# Side-chain recognition between a minibinder and [ribosomal protein bS18]-alanine N-acetyltransferase

The target is [ribosomal protein bS18]-alanine N-acetyltransferase from Comamonadaceae.

Target sequence: MTEELLDSILTIENVAFTHPWSRGNFADALRSGYHAQVLLDGDTVLGYFVAMQILDEVHLLNLTVSPLHQGQGLARTLLGALCDWSRHTAHAQWLWLEVRESNQRARRLYEHYGFAQVGSRKKYYPVHHGERETAILMSMSLWP

Starting binder sequence: NNLSEDEKEHLRYDEMQRDYYMKRFRKELEHPEKLSKKKVARYRKQLKMLEKSPRALFGPYPF

Co-folded model of the target and the binder:
């Protein structure tokens, strides 16, 4: 992920989420040395992720597929790239993520991929007008 | 202070998480010769960031 791609990424981010990351949030992640990858078809952004390594853990902070290209297994492709990087470049032992309780499609995807629920944070995610939704904490061992 | 009980619980969680990682960073840095130069630099930077803020490494919310 480069700053040259941020305009395209922000177009997707603002359409995909009620509470999107800002340009400043993406810029801060890049300056902080977080790992980010963009899935491209030519010049078209299909999806992206941002992850942070801390000790022997990699935390997935944002994973997004363009609404125009959903239903094609692209989220699994992005997870595969994250997992390969985490194992072979970062040499991490664990992947972590947080996901909205209501996002059953993502939770099933993560479970099928090998993540297990390990906890929750009640009323963590904002939804509308001061209401909040529980976050499900999930982790996966990268090595048997 | 106008923080809800849920917000207070999340602040406590974030502080506990910071303390957990700072303890682990400090333990690793007791023997920096066992780490690559890149790891030592990264661990020191991240430890300094956590000293300033519990959320410094985990990005904005939501994601």

All structures are predicted, and each effect comes from comparing computed interfaces rather than from measurement.

## 1. Gln17 to Arg and Arg18 to Gln

Changing Gln17 to Arg and Arg18 to Gln, in the binder's first helix, is expected to help. Neither original residue holds a steady contact. Arg17 now forms a salt bridge with target Glu98, despite lying near the positive charge of target Arg121, while Gln18 remains unengaged. The new ion pair is the likeliest source of the gain, although the mutations are not tested separately. Both are carried forward, and this design becomes the parent sequence.

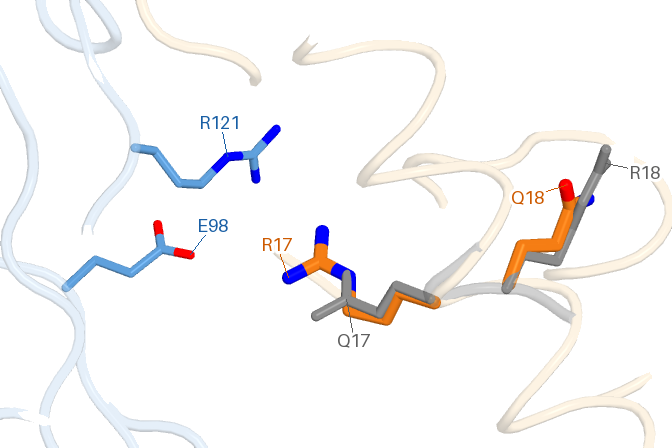
Gln17 to Arg and Arg18 to Gln, with old side chains gray, new ones orange, and target Glu98 and Arg121 blue. Here and below, any dashes link polar atoms that lie close in one sampled model; only those that persist from model to model count as bonds in the text.

## 2. Tyr13 to Phe and Phe25 to Leu

Tyr13 to Phe and Phe25 to Leu, both in the first helix, are expected to make little difference. Phe13 rests against target Arg121 and Leu137 as the tyrosine does, suggesting that the hydroxyl is dispensable. The smaller Leu25 gives up target Ile54 but keeps a hydrophobic contact with neighbouring Leu55. The parent sequence is retained.

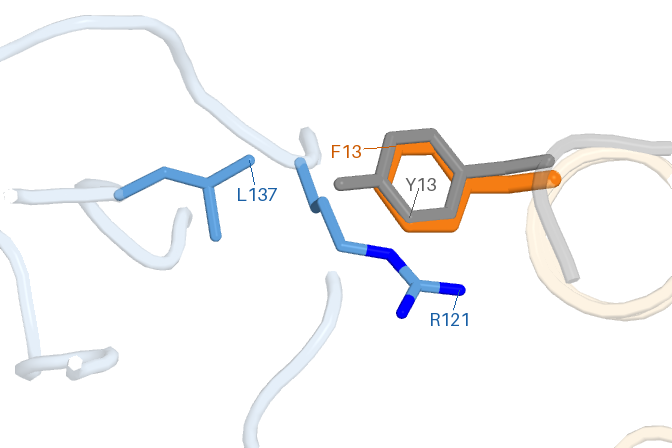
Tyr13 to Phe beside target Arg121 and Leu137.

## 3. Phe25 to His and Pro62 to Phe

Together, Phe25 to His and Pro62 to Phe are expected to hurt greatly. His25 still meets target Ile54 and Leu55, but offers these aliphatic side chains a more polar ring. In the binder's terminal loop, Pro62 lies against target Tyr124, Tyr125 and Pro126, and its backbone hydrogen-bonds to target Arg132. Phe62 keeps only the Tyr124 contact. Proline's compact, rigid ring may suit this surface better, though either mutation could be costly. Neither is kept.

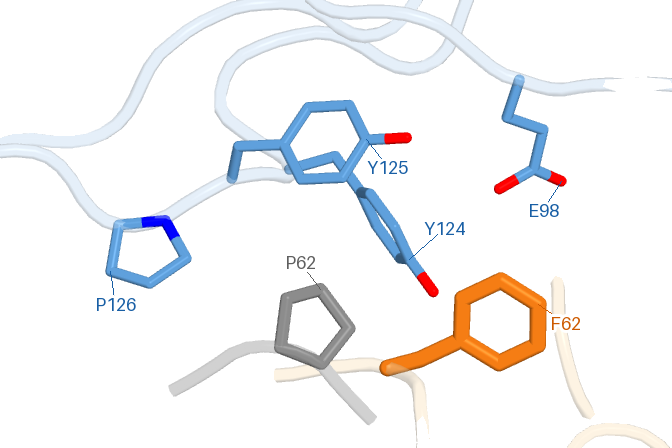
Pro62 to Phe near target Tyr124, Tyr125 and Pro126.

## 4. His10 to Arg and Arg42 to Tyr

This design pairs His10 to Arg with Arg42 to Tyr, which is expected to hurt severely. From the first helix, His10 fits against target Arg121 and Tyr124, hydrogen-bonding to Arg121 and to the target backbone at Lys122 and Lys123. Arg10 loses the links to Arg121 and Lys122 and brings its charge near target Arg132. Tyr42, in the second helix, gains a hydrogen bond to the backbone of target Gln53, so the disrupted histidine network seems the likelier cause. The parent sequence stands.

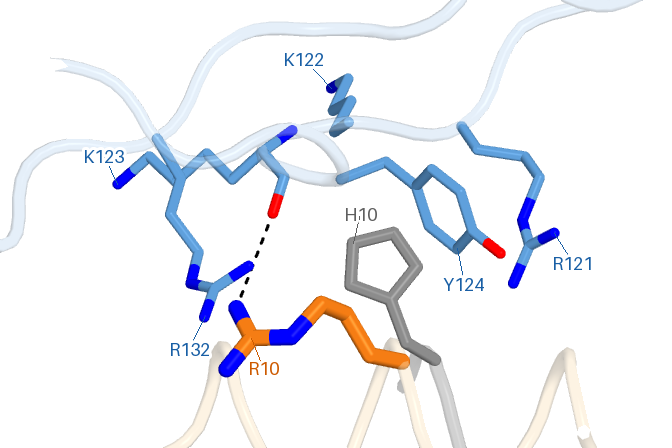
His10 to Arg among target Arg121, Lys122, Lys123, Tyr124 and Arg132.

## 5. Arg24 to Phe and Phe58 to Val

Mutating Arg24 to Phe and Phe58 to Val is expected to hurt badly, and both are dropped. In the parent sequence, Arg24 on the first helix touches target Leu55 and forms salt bridges with Asp56 and Glu57 beside it. Loop residue Phe58 covers target Met52, Ile54 and His59. The mutant cannot be placed reliably, so its contacts are unknown, but phenylalanine cannot pair with acidic groups as arginine does, and valine offers less surface than a ring.

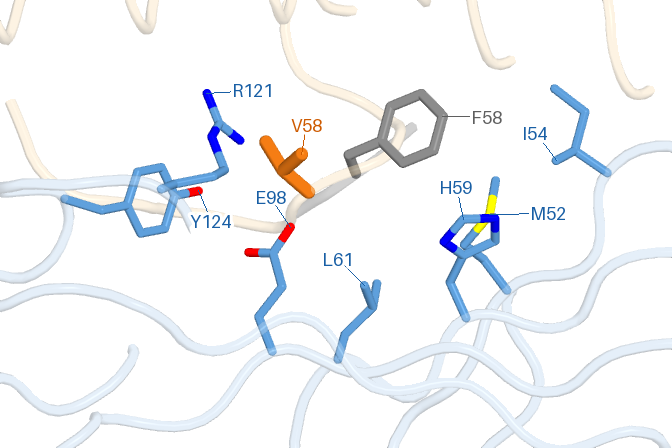
Phe58 to Val with target Met52, Ile54, His59 and Leu61.

## 6. Phe58 to Asn and Gly59 to Pro

The adjacent loop mutations Phe58 to Asn and Gly59 to Pro are expected to hurt considerably. The small, polar Asn58 keeps none of the ring's contacts, although Pro59 settles against target Leu61, which glycine only grazes. The binder shifts, and its Arg17 exchanges the salt bridge to target Glu98 for a hydrogen bond to target His59. Either the missing ring or a stiffer loop could drive this rearrangement. The design is set aside.

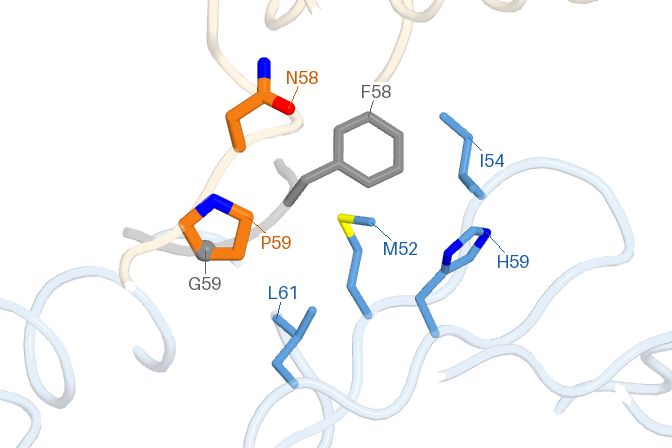
Phe58 to Asn and Gly59 to Pro beside target Met52, Ile54, His59 and Leu61.

## 7. Arg42 to His and Phe58 to Gly

Arg42 to His, combined with Phe58 to Gly, is expected to hurt greatly. No dependable binding geometry emerges. In the parent sequence, Arg42 merely brushes target Gln53, whereas Phe58 is well engaged. Glycine removes that side chain and makes the loop more flexible, so it is the more plausible culprit. Neither mutation is adopted.

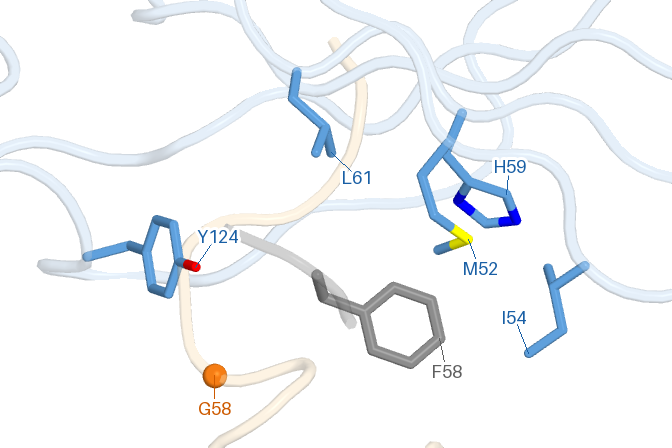
Phe58 to Gly, overlaid on the parent pose, with target Met52, Ile54 and His59.

## 8. Asp6 to Trp and Phe58 to Leu

Introducing Asp6 to Trp and Phe58 to Leu is expected to hurt substantially. Trp6, in the first helix, keeps aspartate's contact with target Lys123, hydrogen-bonds to its backbone and reaches target Arg132. Leu58, though hydrophobic, leaves the phenylalanine's site and only skims target Tyr34. Binder Arg17 also loses its salt bridge. Hydrophobicity alone apparently cannot reproduce the ring's fit, though a cost from tryptophan is not excluded. The parent sequence is unchanged.

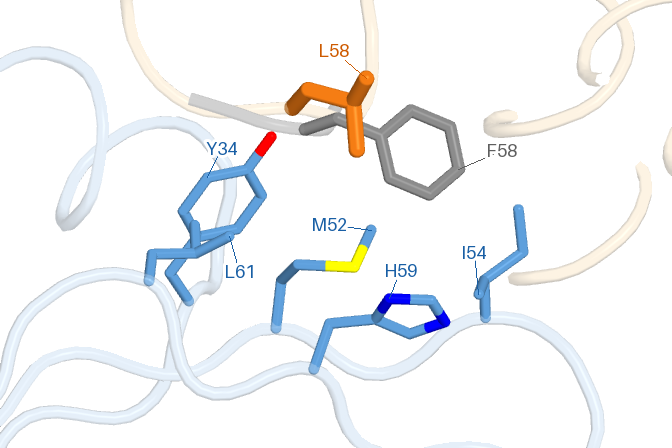
Phe58 to Leu with target Tyr34, Met52, Ile54 and His59.

## 9. Tyr13 to Phe and Gln46 to Asn

When Tyr13 to Phe accompanies Gln46 to Asn, the pair is expected to hurt sharply and is not kept. Phe13 holds target Arg121 but loses target Leu137. From the second helix, Gln46 hydrogen-bonds to the backbone of target Gln53, which Asn46, a methylene shorter, scarcely reaches. Since Phe13 is tolerated in design 2, the shortened amide is the stronger suspect.

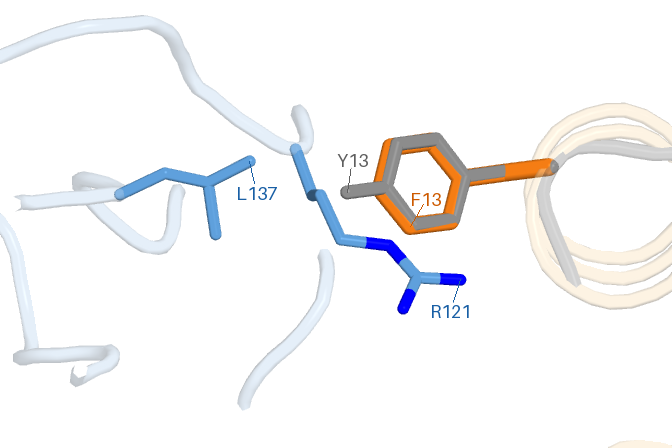
Tyr13 to Phe with target Arg121 and Leu137.

## 10. Lys45 to Thr and Gln46 to Arg

In the second helix, Lys45 to Thr and Gln46 to Arg are expected to hurt. Thr45 loses lysine's faint contacts with target Arg31 and Ser32. Arg46 preserves the hydrogen bond to the target backbone at Gln53, adds another at Ser32 and leans on target Tyr34. Elsewhere, binder Pro62 loses its bond to target Arg132. These mixed changes do not clearly explain the outcome, and the parent sequence remains.

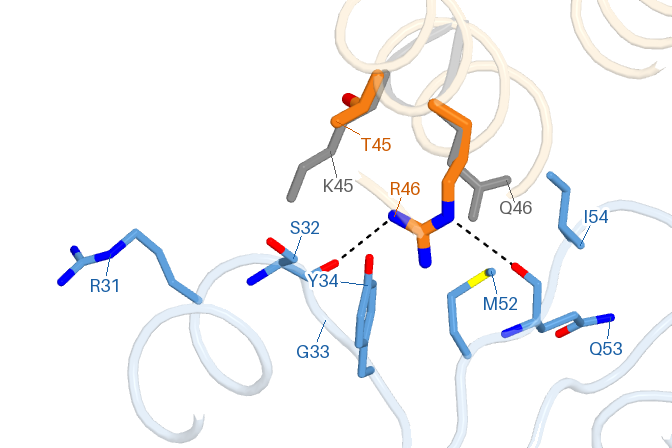
Lys45 to Thr and Gln46 to Arg near target Arg31, Ser32, Tyr34 and Gln53.

## 11. Phe25 to Tyr and Phe58 to Leu

The combination of Phe25 to Tyr and Phe58 to Leu is expected to hurt severely. Tyr25 retains target Ile54 and Leu55 and adds a hydrogen bond to the latter's backbone. Leu58 makes only glancing contact with target Met52, and binder Arg55 and Pro62 lose their links to target Tyr124 and Tyr125, respectively. The parallel with design 8 points toward Leu58 without isolating it. Both mutations are discarded.

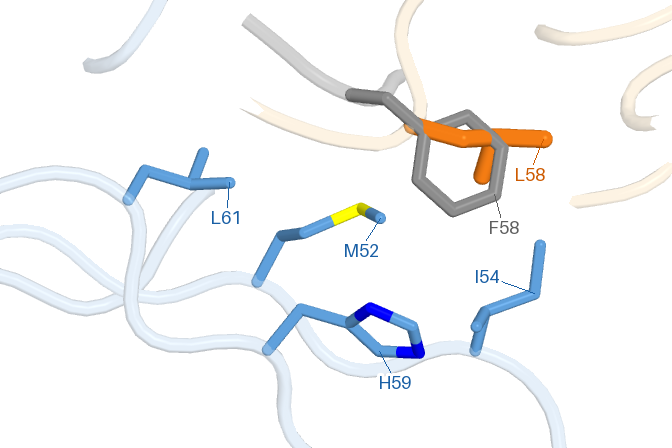
Phe58 to Leu beside target Met52, Ile54, His59 and Leu61.

## 12. Phe25 to Leu and Ser53 to Asp

Phe25 to Leu, together with Ser53 to Asp in the loop, is expected to help. Leu25 again keeps target Leu55 and releases target Ile54, which binder Gln46 now contacts. Binder Phe63 gains target Tyr124, while binder Arg55 loses both its hydrogen bond to that tyrosine and its proximity to the like-charged target Arg121.

Position 53 of the binder has no steady contact before or after. Because Leu25 brings no evident gain in design 2, Asp53 may contribute indirectly, perhaps by repositioning the loop. This design becomes the parent sequence.

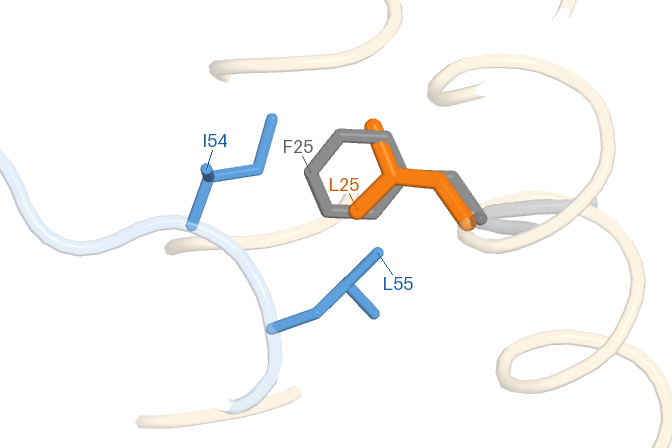
Phe25 to Leu beside target Ile54 and Leu55.

## 13. Leu25 to Ile and Phe58 to Thr

Changing Leu25 to Ile and Phe58 to Thr is expected to be roughly neutral. Ile25 maintains the contact with target Leu55. Thr58 abandons target Met52 and His59 but hydrogen-bonds through its backbone to target Tyr34, while binder Arg17 loses its salt bridge. The new bond may compensate, though the contacts do not fully explain this tolerance. A ring at position 58 is evidently dispensable in this background. The parent sequence is kept.

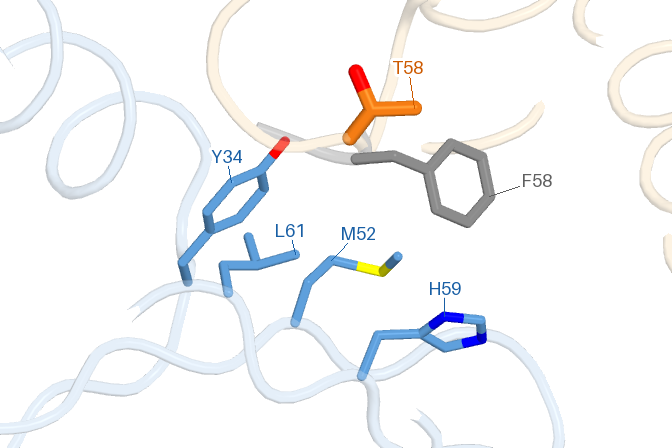
Phe58 to Thr with target Tyr34, Met52 and His59.

## 14. Arg17 to Ile and Lys45 to Leu

Arg17 to Ile and Lys45 to Leu are expected to hurt greatly, and neither is retained. The uncharged Ile17 cannot pair with target Glu98, and Leu45 loses marginal contacts with target Arg31 and Ser32. The binder's tail also loses its hydrogen bond to target Arg132. The missing salt bridge may contribute, but design 13 loses it without penalty, so changes in the tail or the removal of positive charge may matter too.

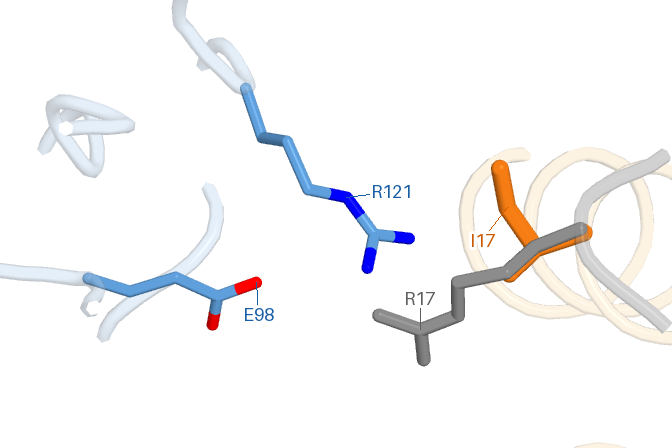
Arg17 to Ile near target Glu98 and Arg121.

## 15. Asp6 to Tyr and Pro60 to Gln

Here Asp6 to Tyr joins Pro60 to Gln, a pairing expected to hurt. Tyr6 extends the contact with target Lys123 to adjacent Lys122. In the loop, Pro60 sits against target Trp21 and Asn25, whereas Gln60 instead makes a backbone hydrogen bond to target Tyr124. Proline rings often associate well with aromatic side chains, and losing that fit may outweigh the additions. The design is not carried forward.

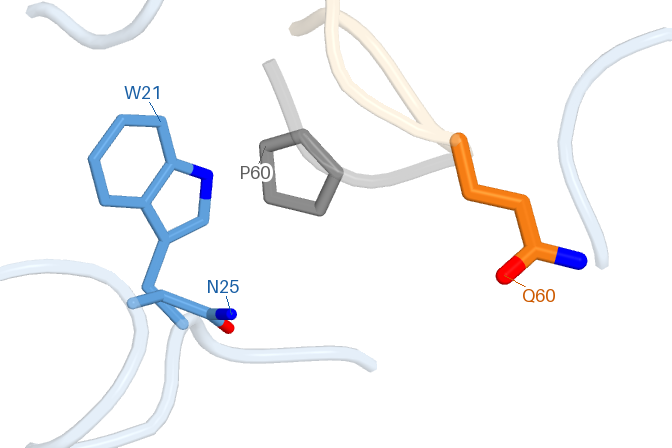
Pro60 to Gln beside target Trp21 and Asn25.

## 16. Tyr20 to Val and Tyr61 to Val

Mutating Tyr20 to Val in the first helix and Tyr61 to Val in the loop is expected to hurt. Tyr20 lightly brushes target Glu57, and Tyr61 target Arg121 and Tyr124. Neither valine engages the target steadily. Such faint contacts explain little, though valine's low helix propensity could matter at position 20. The parent sequence stays in place.

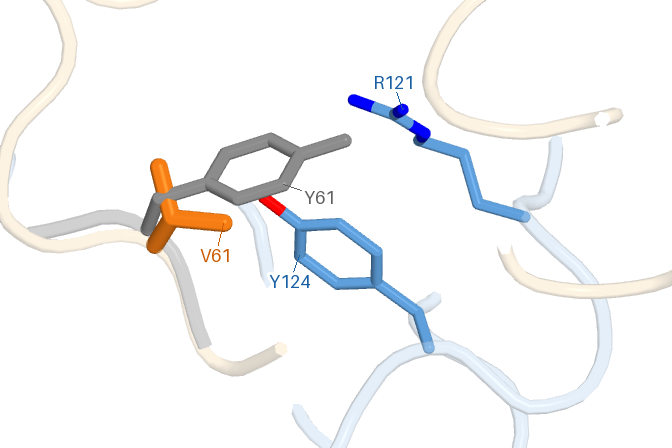
Tyr61 to Val near target Arg121 and Tyr124.

## 17. Leu25 to Lys and Phe63 to Tyr

Made together, Leu25 to Lys and Phe63 to Tyr are expected to hurt badly, and both are rejected. The binder's placement becomes uncertain, leaving only the old contacts as a guide. Lysine puts a charge where leucine meets the nonpolar target Leu55, and tyrosine adds a hydroxyl to a ring lying against target Tyr124 and Arg132. Either could be disruptive.

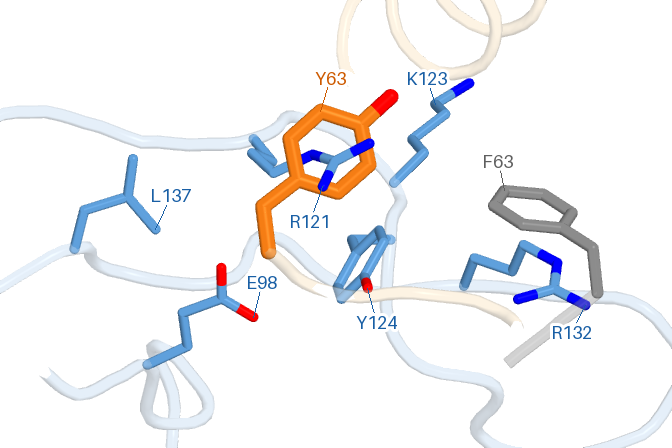
Phe63 to Tyr, overlaid on the parent pose, with target Tyr124 and Arg132.

## 18. Leu25 to Arg and Gln46 to Phe

Leu25 to Arg with Gln46 to Phe is expected to hurt severely. The new contacts cannot be assigned with confidence. Arginine would bring charge to the hydrophobic contact with target Leu55, while a phenylalanine side chain cannot replace glutamine's hydrogen bond to the backbone of target Gln53. Both are plausible mismatches, and neither is adopted.

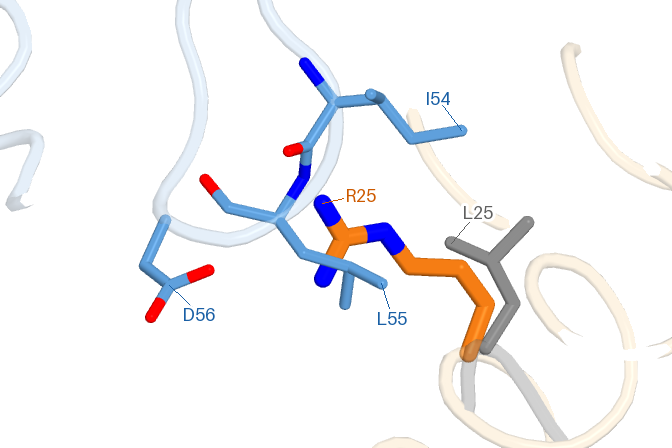
Leu25 to Arg, overlaid on the parent pose, with target Ile54, Leu55 and Asp56.

## What the predictions favor

Design 12 is the best overall, carrying Gln17 to Arg, Arg18 to Gln, Phe25 to Leu and Ser53 to Asp. Its interface is confidently modelled and is predicted to be far better than that of the starting design.

Final binder sequence: NNLSEDEKEHLRYDEMRQDYYMKRLRKELEHPEKLSKKKVARYRKQLKMLEKDPRALFGPYPF

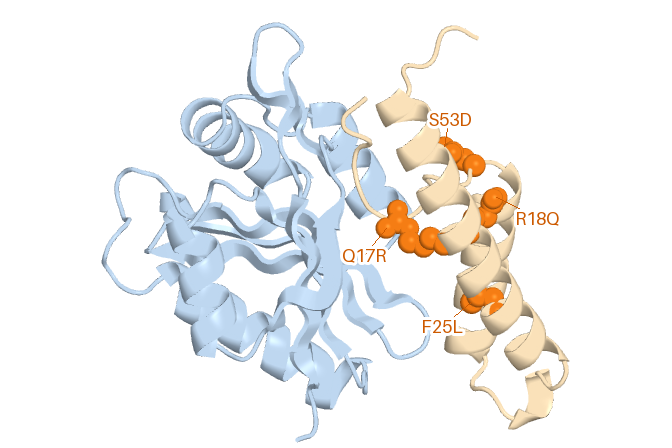
The final complex, with the target pale blue, the binder pale orange and side chains that differ from the start as orange spheres.

Because the mutations come in pairs, preferences at individual positions are inferences. Along the binder's first helix, the predictions favor a compact hydrogen-bonding ring, His10, against the target stretch from Arg121 to Tyr124. They favor long, positive side chains at 17 and 24, facing target Glu98 and the target's Asp56 and Glu57, respectively, and an aliphatic residue at 25 against target Leu55. Binder Asp14, Tyr21, Tyr43 and Leu57 also form part of the interface, but no alternatives are tested.

In the second helix, glutamine at 46 appears to have the length and polarity to bond to the target backbone at Gln53. In the loop, the predictions favor prolines at 60 and 62 against target Trp21 and Tyr124, and phenylalanine at 58 over target Met52 and His59. Threonine is the only replacement seen to be tolerated at 58, and it is tried only alongside Ile25 and Asp53.

The predictions argue against arginine at 10, charged residues at 25, a shorter amide or an aromatic ring at 46, and valine, leucine, asparagine or glycine at 58. They also caution against giving up established contacts for new ones, since several designs that add hydrogen bonds are still expected to bind less well.